Editing a nanobody against a DUF4440 domain-containing protein

The target was a DUF4440 domain-containing protein from Actinomycetes, possibly a single domain of it.

Target sequence: MPGTDHGIVRDVLDEWKAGIDAHDPARVAAVFTDDAVFQGLHPYTVGRDGVFAYYDGQPQGLTVTYRVEEVRRPADGVLLGYGRADFTRADGTMIPLMLGVVVIHTGDGWRIQQYQVSAVPS

Starting nanobody (VHH) sequence: QVQLVESGGGSVQPGGSLRLSCVVSGYTSDNYTVGWFRQVPGKGLEWVSGINWLMGGKYYADSVKGRFTISQDNAKNTVYLQMNSLKPEDTAMYYCAAGEYGWKDASEYDYWGKGTQVTVSS

Predicted starting complex, target first:
């Protein structure tokens, strides 16, 4: 069901958002698999330690909103999510990014195994 | 064209403080990282700290975490490195560098300053 797949991706991204909004990098890292390929606005890293370090380094008061535009199910237990992530700094500066994720079903639930953003001119 | 100019180096006693400045001009993208690297003569470059200009993410090598603080002043196009609790092993030529996707490897940075000397000795 397309709505169910969108719901799974949104549930995962809601946890990711909650960790970012709370400035809780351990909570953000827990949304990822232990082998996740992660590319924020820097060269990629592998594993939860890189996710932790990236979000630990973000400025206080950073928040994010997102919109899921596309979801695909290429295999059982695998979802592709694509959309927009708009980060807002405490001073109101908004940073719009395109976001792509691969979400996989693990024994402990759905987790992000690949994360990639690109910055776009506004 | 992109130019980086460091300043603020000097000589201090162990336990002292210095603030380095890196003025960045001519960069056409807002999505770049300013990195600080240091070098002892005859040794390779060591990554010290970095800041993503757009998002404001801040990152530190383990050897300086808790002692050094990186920051930005967008109005002055300047990145600062506040160095507290300086040790003799912090003695080096300090360079700032800029690259669109720079992280911890010097090869990821396209533009370099000429360096500023920091000397910590009793």
């Amino acid at each position: 069901m397309p709505g169910t797949d969108h719901g799974i991706v949104r549930d995962v991204l809601d946890e990711w958002k909650a960790g970012i909004d709370a400035h809780d990098p351990a909570r953000v890292a827990a949304v990822f698999t232990d082998d996740a390929v992660f590319q924020g606005l820097h060269p990629y890293t592998v594993g939860r330690d890189g996710v932790f370090a990236y979000y630990d380094g973000q400025p206080q008061g950073l928040t994010v909103t997102y919109r899921v535009e596309e979801v695909r199910r290429p295999a059982d237990g695998v979802l592709l999510g694509y959309g927009r992530a708009d980060f807002t700094r405490a001073d109101g500066t908004m940073i719009p990014l395109m976001l792509g994720v691969v979400v996989i079903h693990t024994g402990d639930g759905w987790r992000i195994q690949q994360y990639q953003v690109s910055a776009v001119p506004s | 064209q992109v130019q980086l100019v460091e300043s603020g180096g000097g000589s201090v006693q162990p336990g002292g403080s210095l603030r380095l400045s890196c003025v960045v001009s001519g960069y056409t993208s807002d999505n770049y990282t300013v990195g600080w690297f240091r070098q002892v003569p005859g040794k390779g470059l060591e990554w010290v700290s970095g800041i993503n200009w757009l998002m404001g993410g801040k990152y530190y090598a383990d050897s300086v975490k808790g002692r050094f603080t990186i920051s930005q002043d967008n109005a002055k196009n300047t990145v600062y490195l506040q160095m507290n609790s300086l040790k003799p092993e912090d003695t080096a030529m300090y360079y700032c560098a800029a690259g669109e996707y720079g992280w911890k490897d010097a090869s990821e940075y396209d533009y370099w300053g000429k360096g500023t000397q920091v000397t910590v000795s009793s």

Numbering runs sequentially along each chain rather than by an antibody scheme. The site on the target included a loop carrying L41, H42 and P43, a helical stretch from A53 to G57, a loop with Q58, P59 and L62, and strand residues F87, R89 and I95.

The starting binder approached mainly through CDR2, with M55 against a hydrophobic patch and Y59 along the helix, while its CDR3 residue W103 lay against target H42 and P43. All structures and outcomes here were computed, and none was measured in an experiment. Each step was applied to the working design, meaning the best one up to that point, and compared with it.

1. N31V+L54F+G56E was predicted to destabilize the complex severely. Binder L54 had rested on target I95, N31 had grazed target L41, and G56 had sat near target G57, P59 and R89. The variant could not be placed reliably, so it was dropped. A ring at 54 or a glutamate at 56 may have crowded the interface, but no edit could be singled out.

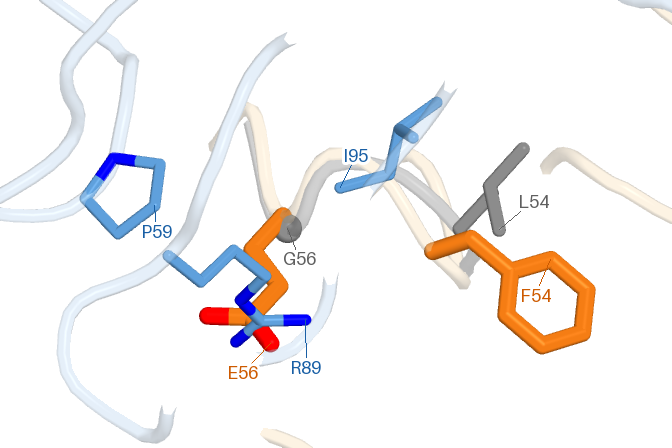
L54F+G56E laid onto the earlier pose near target P59, R89 and I95, with old side chains gray, new ones orange and target residues blue. Only one of the repeated predictions is pictured each time, with dashes for its possible hydrogen bonds; a bond that most other predictions lack is treated as absent in the text.

2. The modelled interaction of the N31M+G102D variant lost much of the working design's strength. Binder G102 in CDR3 had just reached target H42 and P43, and N31 lay at the edge of target L41. Aspartate added charge and reduced backbone freedom, but no dependable pose emerged to show whether that mattered. Neither edit was kept.

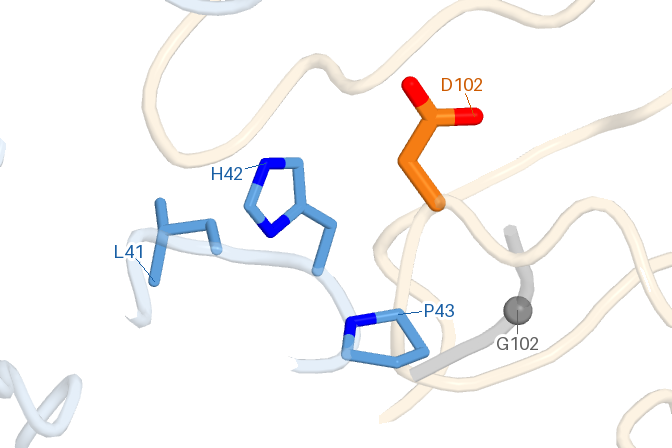
G102D laid onto the earlier pose beside target L41, H42 and P43.

3. With G56S+Y101F+G102W in place, the binder was expected to bind far worse. All three original residues had made only glancing contact, binder Y101 with target P43. The variant's position was uncertain, and it was discarded. Phenylalanine removed only a hydroxyl, so the replaced glycines seemed likelier suspects, though that was an inference.

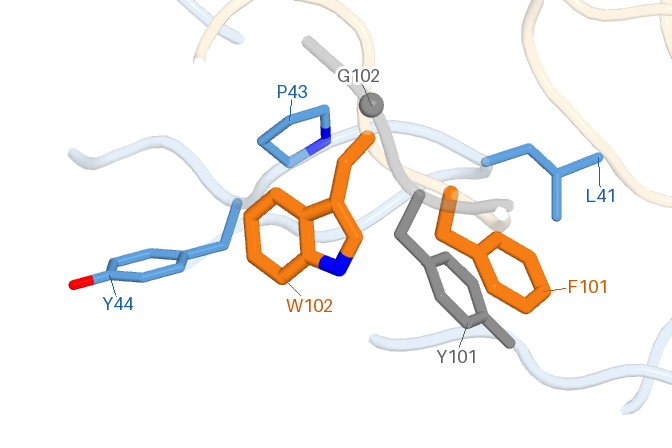
G102W+Y101F near target L41, P43 and Y44.

4. N31D+L54I+E108I was tried, and predicted binding dropped sharply. The edits put a charge near target L41, changed the branching of the side chain on target I95, and removed a charge near target P43. With no trustworthy pose, the contacts did not explain the loss, and the starting sequence stayed.

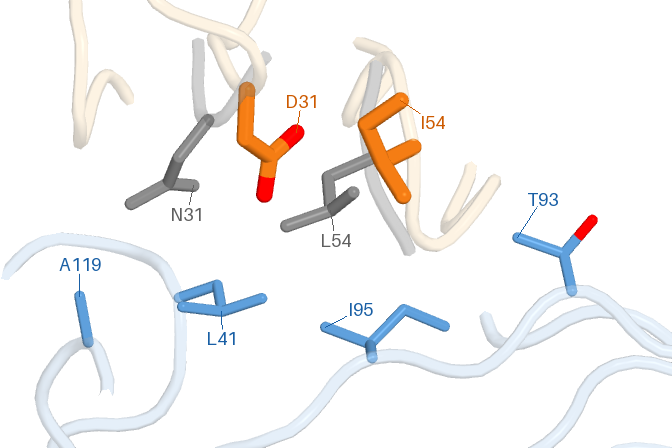
L54I+N31D with target L41, T93, I95 and A119.

5. N31L+M55I+W103S left the nanobody a much weaker predicted binder. Binder M55 had nestled among target L41, L62, F87 and I95, and W103 had covered target H42 and P43. Serine offered little of an indole's packing surface, and isoleucine was shorter and stiffer than methionine, so both patches may have suffered. The variant had no settled placement and was rejected.

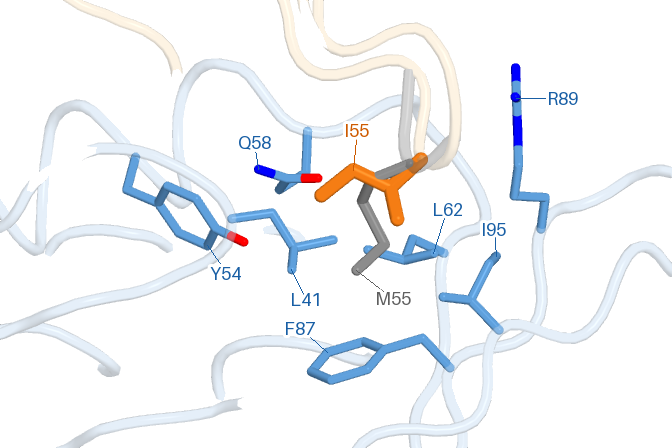
M55I laid onto the earlier pose among target L41, L62, F87, I95 and their neighbours.

6. After G56M+K58V+Y101R, the complex was expected to form far less readily. Binder K58 had made a backbone-to-backbone hydrogen bond with target G57, which valine could in principle have kept. Bulk at binder 56 or a positive charge near target P43 might have interfered, but the pose was too uncertain to tell. Nothing was carried forward.

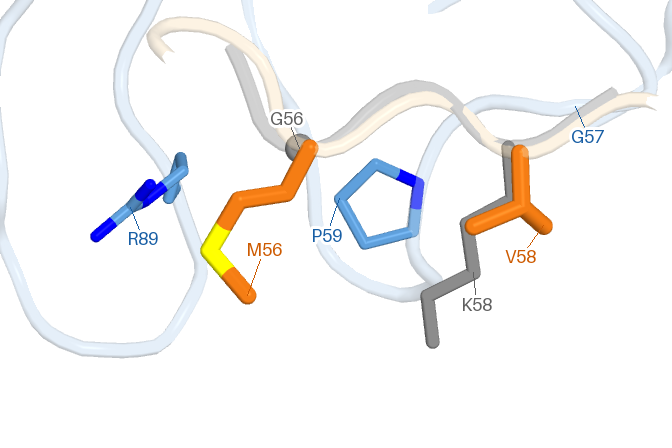
G56M+K58V beside target G57, P59 and R89.

7. N31Y+M55V left the computed stability of the complex about unchanged. Where binder N31 had only brushed target L41, Y31 packed against target L41 and A119 and hydrogen-bonded to the backbone of target P96. The shorter V55 retained target L41, L62 and I95 but no longer reached F87, while binder Y101 settled against target L41 and H42. Gains and losses may have cancelled, and the edits were not adopted.

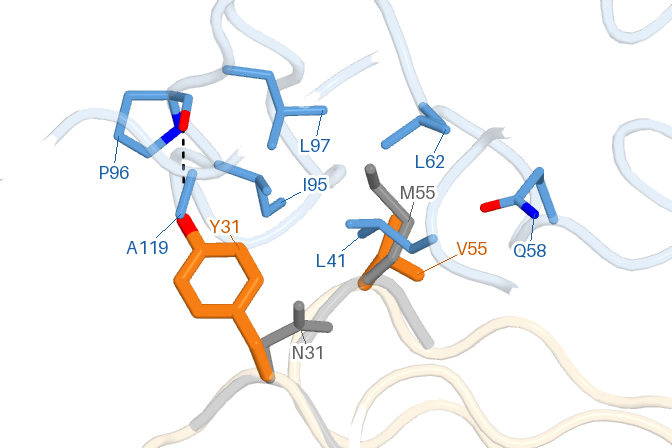
M55V+N31Y among target residues including L41, L62, I95, P96 and A119.

8. The G102T+E108D variant roughly kept the predicted strength of the working design. Binder T102 skimmed target H42 and P43 as glycine had, while the shorter D108 lost glutamate's faint contact with target P43. Glycine therefore seemed dispensable at 102 in this background. The working design did not change.

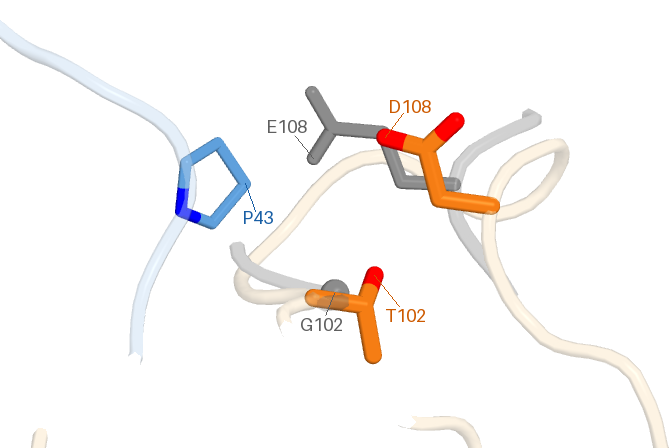
G102T+E108D near target P43.

9. With M55Y+K58N+Y101F in place, modelled binding was far worse. Tyrosine brought a polar hydroxyl to the binder position facing target L41, L62, F87 and I95, and burying it could have been costly. With two accompanying edits and no credible pose, that remained a guess. The variant was set aside.

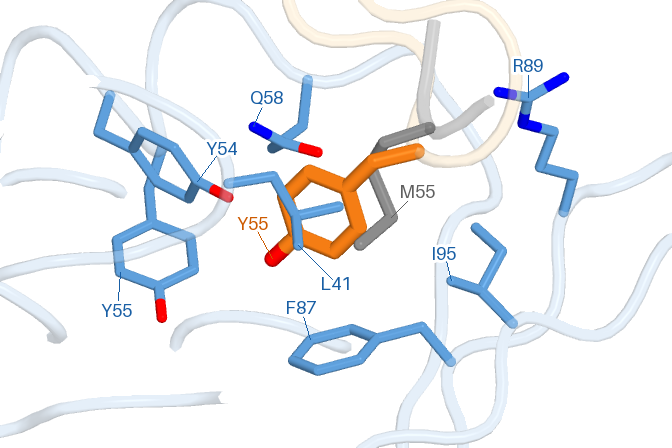
Binder M55Y among target residues including L41, Y54, Y55, F87 and I95.

10. M55W+K58R+Y101G was tried, and predicted binding rose. Binder W55 kept methionine's contacts with target L41, L62 and F87, gave up I95, and reached target Y54, Y55 and Q58. The broad indole appeared to bridge the hydrophobic patch and the helix. Binder R58 preserved the backbone hydrogen bond with target G57, and G101 lightly touched target L41, H42 and P43. Elsewhere, binder E108 came to rest on target P43, while Y59 lost its hydrogen bond to target Q58. The wider packing was a plausible reason for the gain, though this step did not isolate it. All three edits entered the working design.

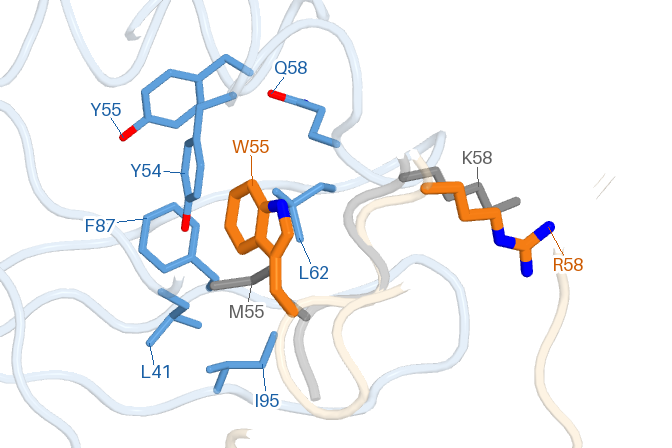
M55W+K58R with target L41, Y54, Y55, Q58, L62, F87 and I95.

11. N52S+K104M made the nanobody a stronger predicted binder. Binder N52 had hydrogen-bonded to the backbone of target L41 and leaned on target H42, whereas S52 only grazed H42. Neither lysine nor methionine at binder 104 held a steady target contact. However, binder W53 gained a backbone hydrogen bond to target R89. The smaller serine may have let CDR2 settle differently, since the edited residues' own contacts did not explain the gain. Both edits were carried forward.

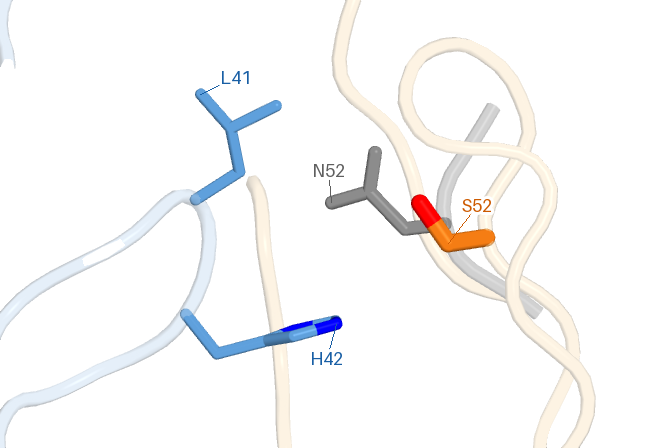
N52S beside target L41 and H42.

12. After Y59I+G101R, the complex was expected to form much less readily. Binder Y59 had lain against target Y54 and G57 and hydrogen-bonded to the Y54 backbone, but isoleucine, lacking both ring and hydroxyl, made no lasting contact. In the working design, binder G101 had made a backbone hydrogen bond to target H42, whereas R101 merely brushed target P43. Binder G102 also lost its backbone bond to target H42, and E108 its packing against target P43. Both CDRs seemed to have loosened, and the edits were dropped.

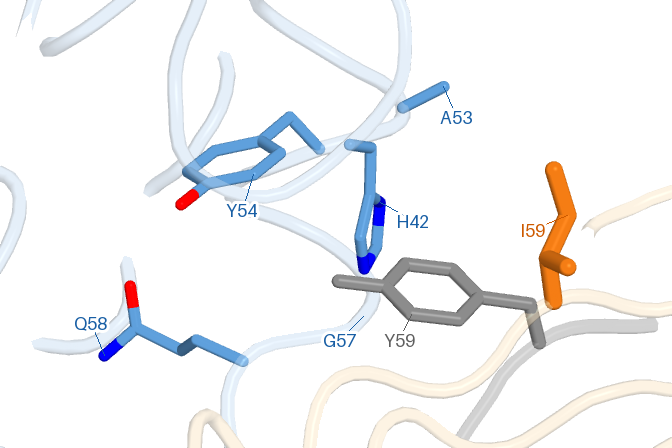
Y59I with target H42, A53, Y54, G57 and Q58.

13. W55M+G57S was predicted to destabilize the complex greatly. Binder M55 contacted target L62, F87 and I95 but surrendered tryptophan's packing against target L41, Y54, Y55 and Q58. There were gains: a backbone hydrogen bond from M55 to target R89, a hydrogen bond from binder S57 to target Q58, and packing of binder Y59 on target H42. These apparently did not compensate, as binder W53 lost its bond to target R89, L54 its contact with target L41, and G101 its bond to target H42. The working design stood.

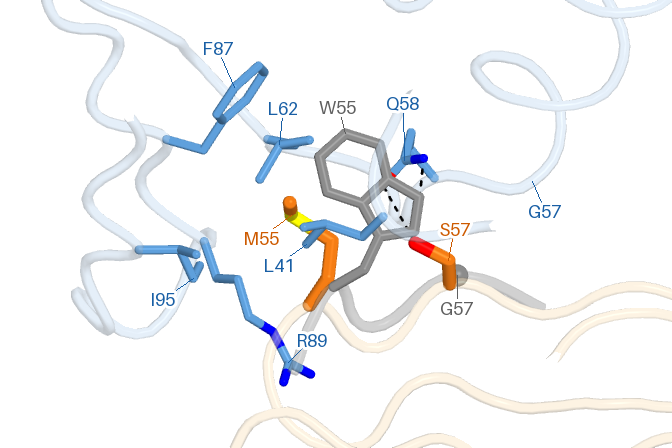
Binder W55M+G57S with target L41, G57, Q58, L62, F87, R89 and I95.

14. The computed interaction of the L54R+G56S+Y59I variant was far weaker than the working design's. Arginine put a charge where binder L54 had met the hydrophobic target residues L41 and I95, serine added a side chain near target P59 and R89, and isoleucine removed the ring lying along the helix. Any of these could have hurt. No reliable pose was found, and none was kept.

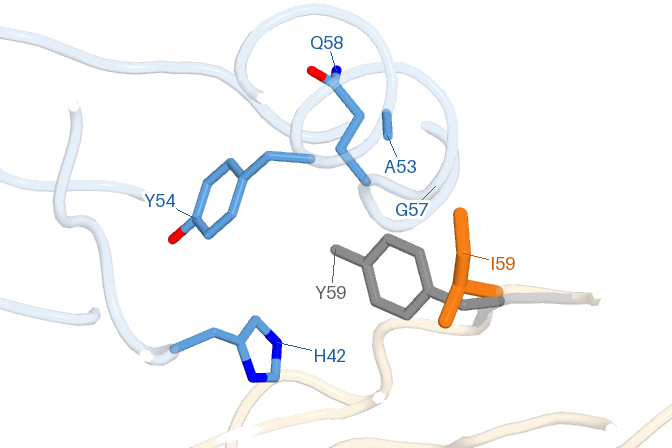
Y59I laid onto the earlier pose near target H42, A53, Y54, G57 and Q58.

15. With G56L+W103L in place, the binder was predicted to bind much worse. Leucine was bulkier than the binder glycine beside target P59 and R89, and it lacked the flat face that W103 had presented to target H42 and P43. Crowding and lost packing were both possible, but the variant could not be positioned with confidence. It was discarded.

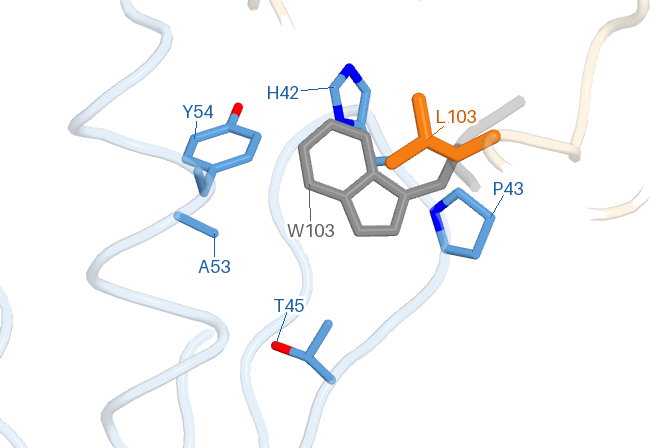
W103L with target H42, P43, T45, A53 and Y54.

16. W55M+D105K was tried, and modelled binding dropped. Binder 105 had no steady target contact before or after. M55 returned to target L41, L62, F87 and I95, leaving target Y54, Y55 and Q58. Binder Y59 traded its hydrogen bond to the target Y54 backbone for one to target Q58, W53 lost its bond to target R89, and L54 came off target L41. This suggested that tryptophan helped seat its neighbours, although the charge reversal at 105 could have contributed. The edits were not kept.

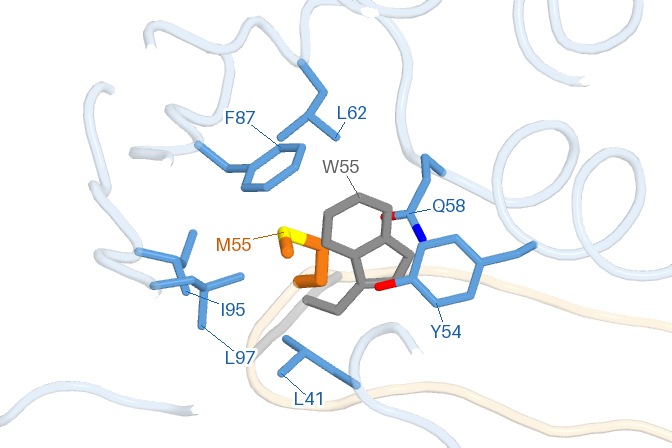
W55M among target L41, Y54, Q58, L62, F87, I95 and L97.

The best design overall came from step 11 and carried N52S+M55W+K58R+Y101G+K104M. It was predicted to bind far better than the start, with moderate confidence in the modelled interface.

Final sequence: QVQLVESGGGSVQPGGSLRLSCVVSGYTSDNYTVGWFRQVPGKGLEWVSGISWLWGGRYYADSVKGRFTISQDNAKNTVYLQMNSLKPEDTAMYYCAAGEGGWMDASEYDYWGKGTQVTVSS

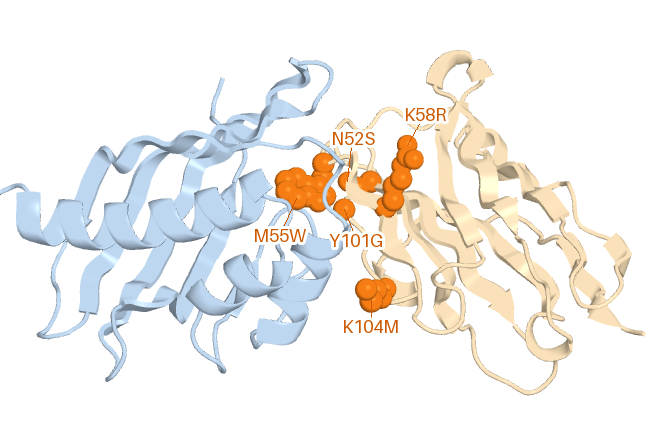
The whole final complex, with the target pale blue, the binder pale orange and the side chains that differ from the start as orange spheres.

For this target, the predictions favored an interface led by the binder's CDR2: tryptophan at 55 spanning the hydrophobic patch and helix, leucine at 54 against target L41 and I95, and tyrosine at 59 along target Y54 and G57. Binder 53 and 58 added backbone hydrogen bonds to target R89 and G57, respectively, the latter with either lysine or arginine. In CDR3, they favored tryptophan at 103 over target H42 and P43, with glycines at 101 and 102 bonding to H42 and binder E108 resting on P43. Serine at binder 52 and methionine at 104 were supported only as a pair.

The predictions argued against returning binder W55 to methionine, removing the rings at 59 or 103, placing arginine at 101, or replacing L54 or G56. Every variant with a side chain at binder 56 fared far worse, despite that glycine's light contact. Because edits always came in combination, these were patterns across variants, and no single substitution's effect was isolated.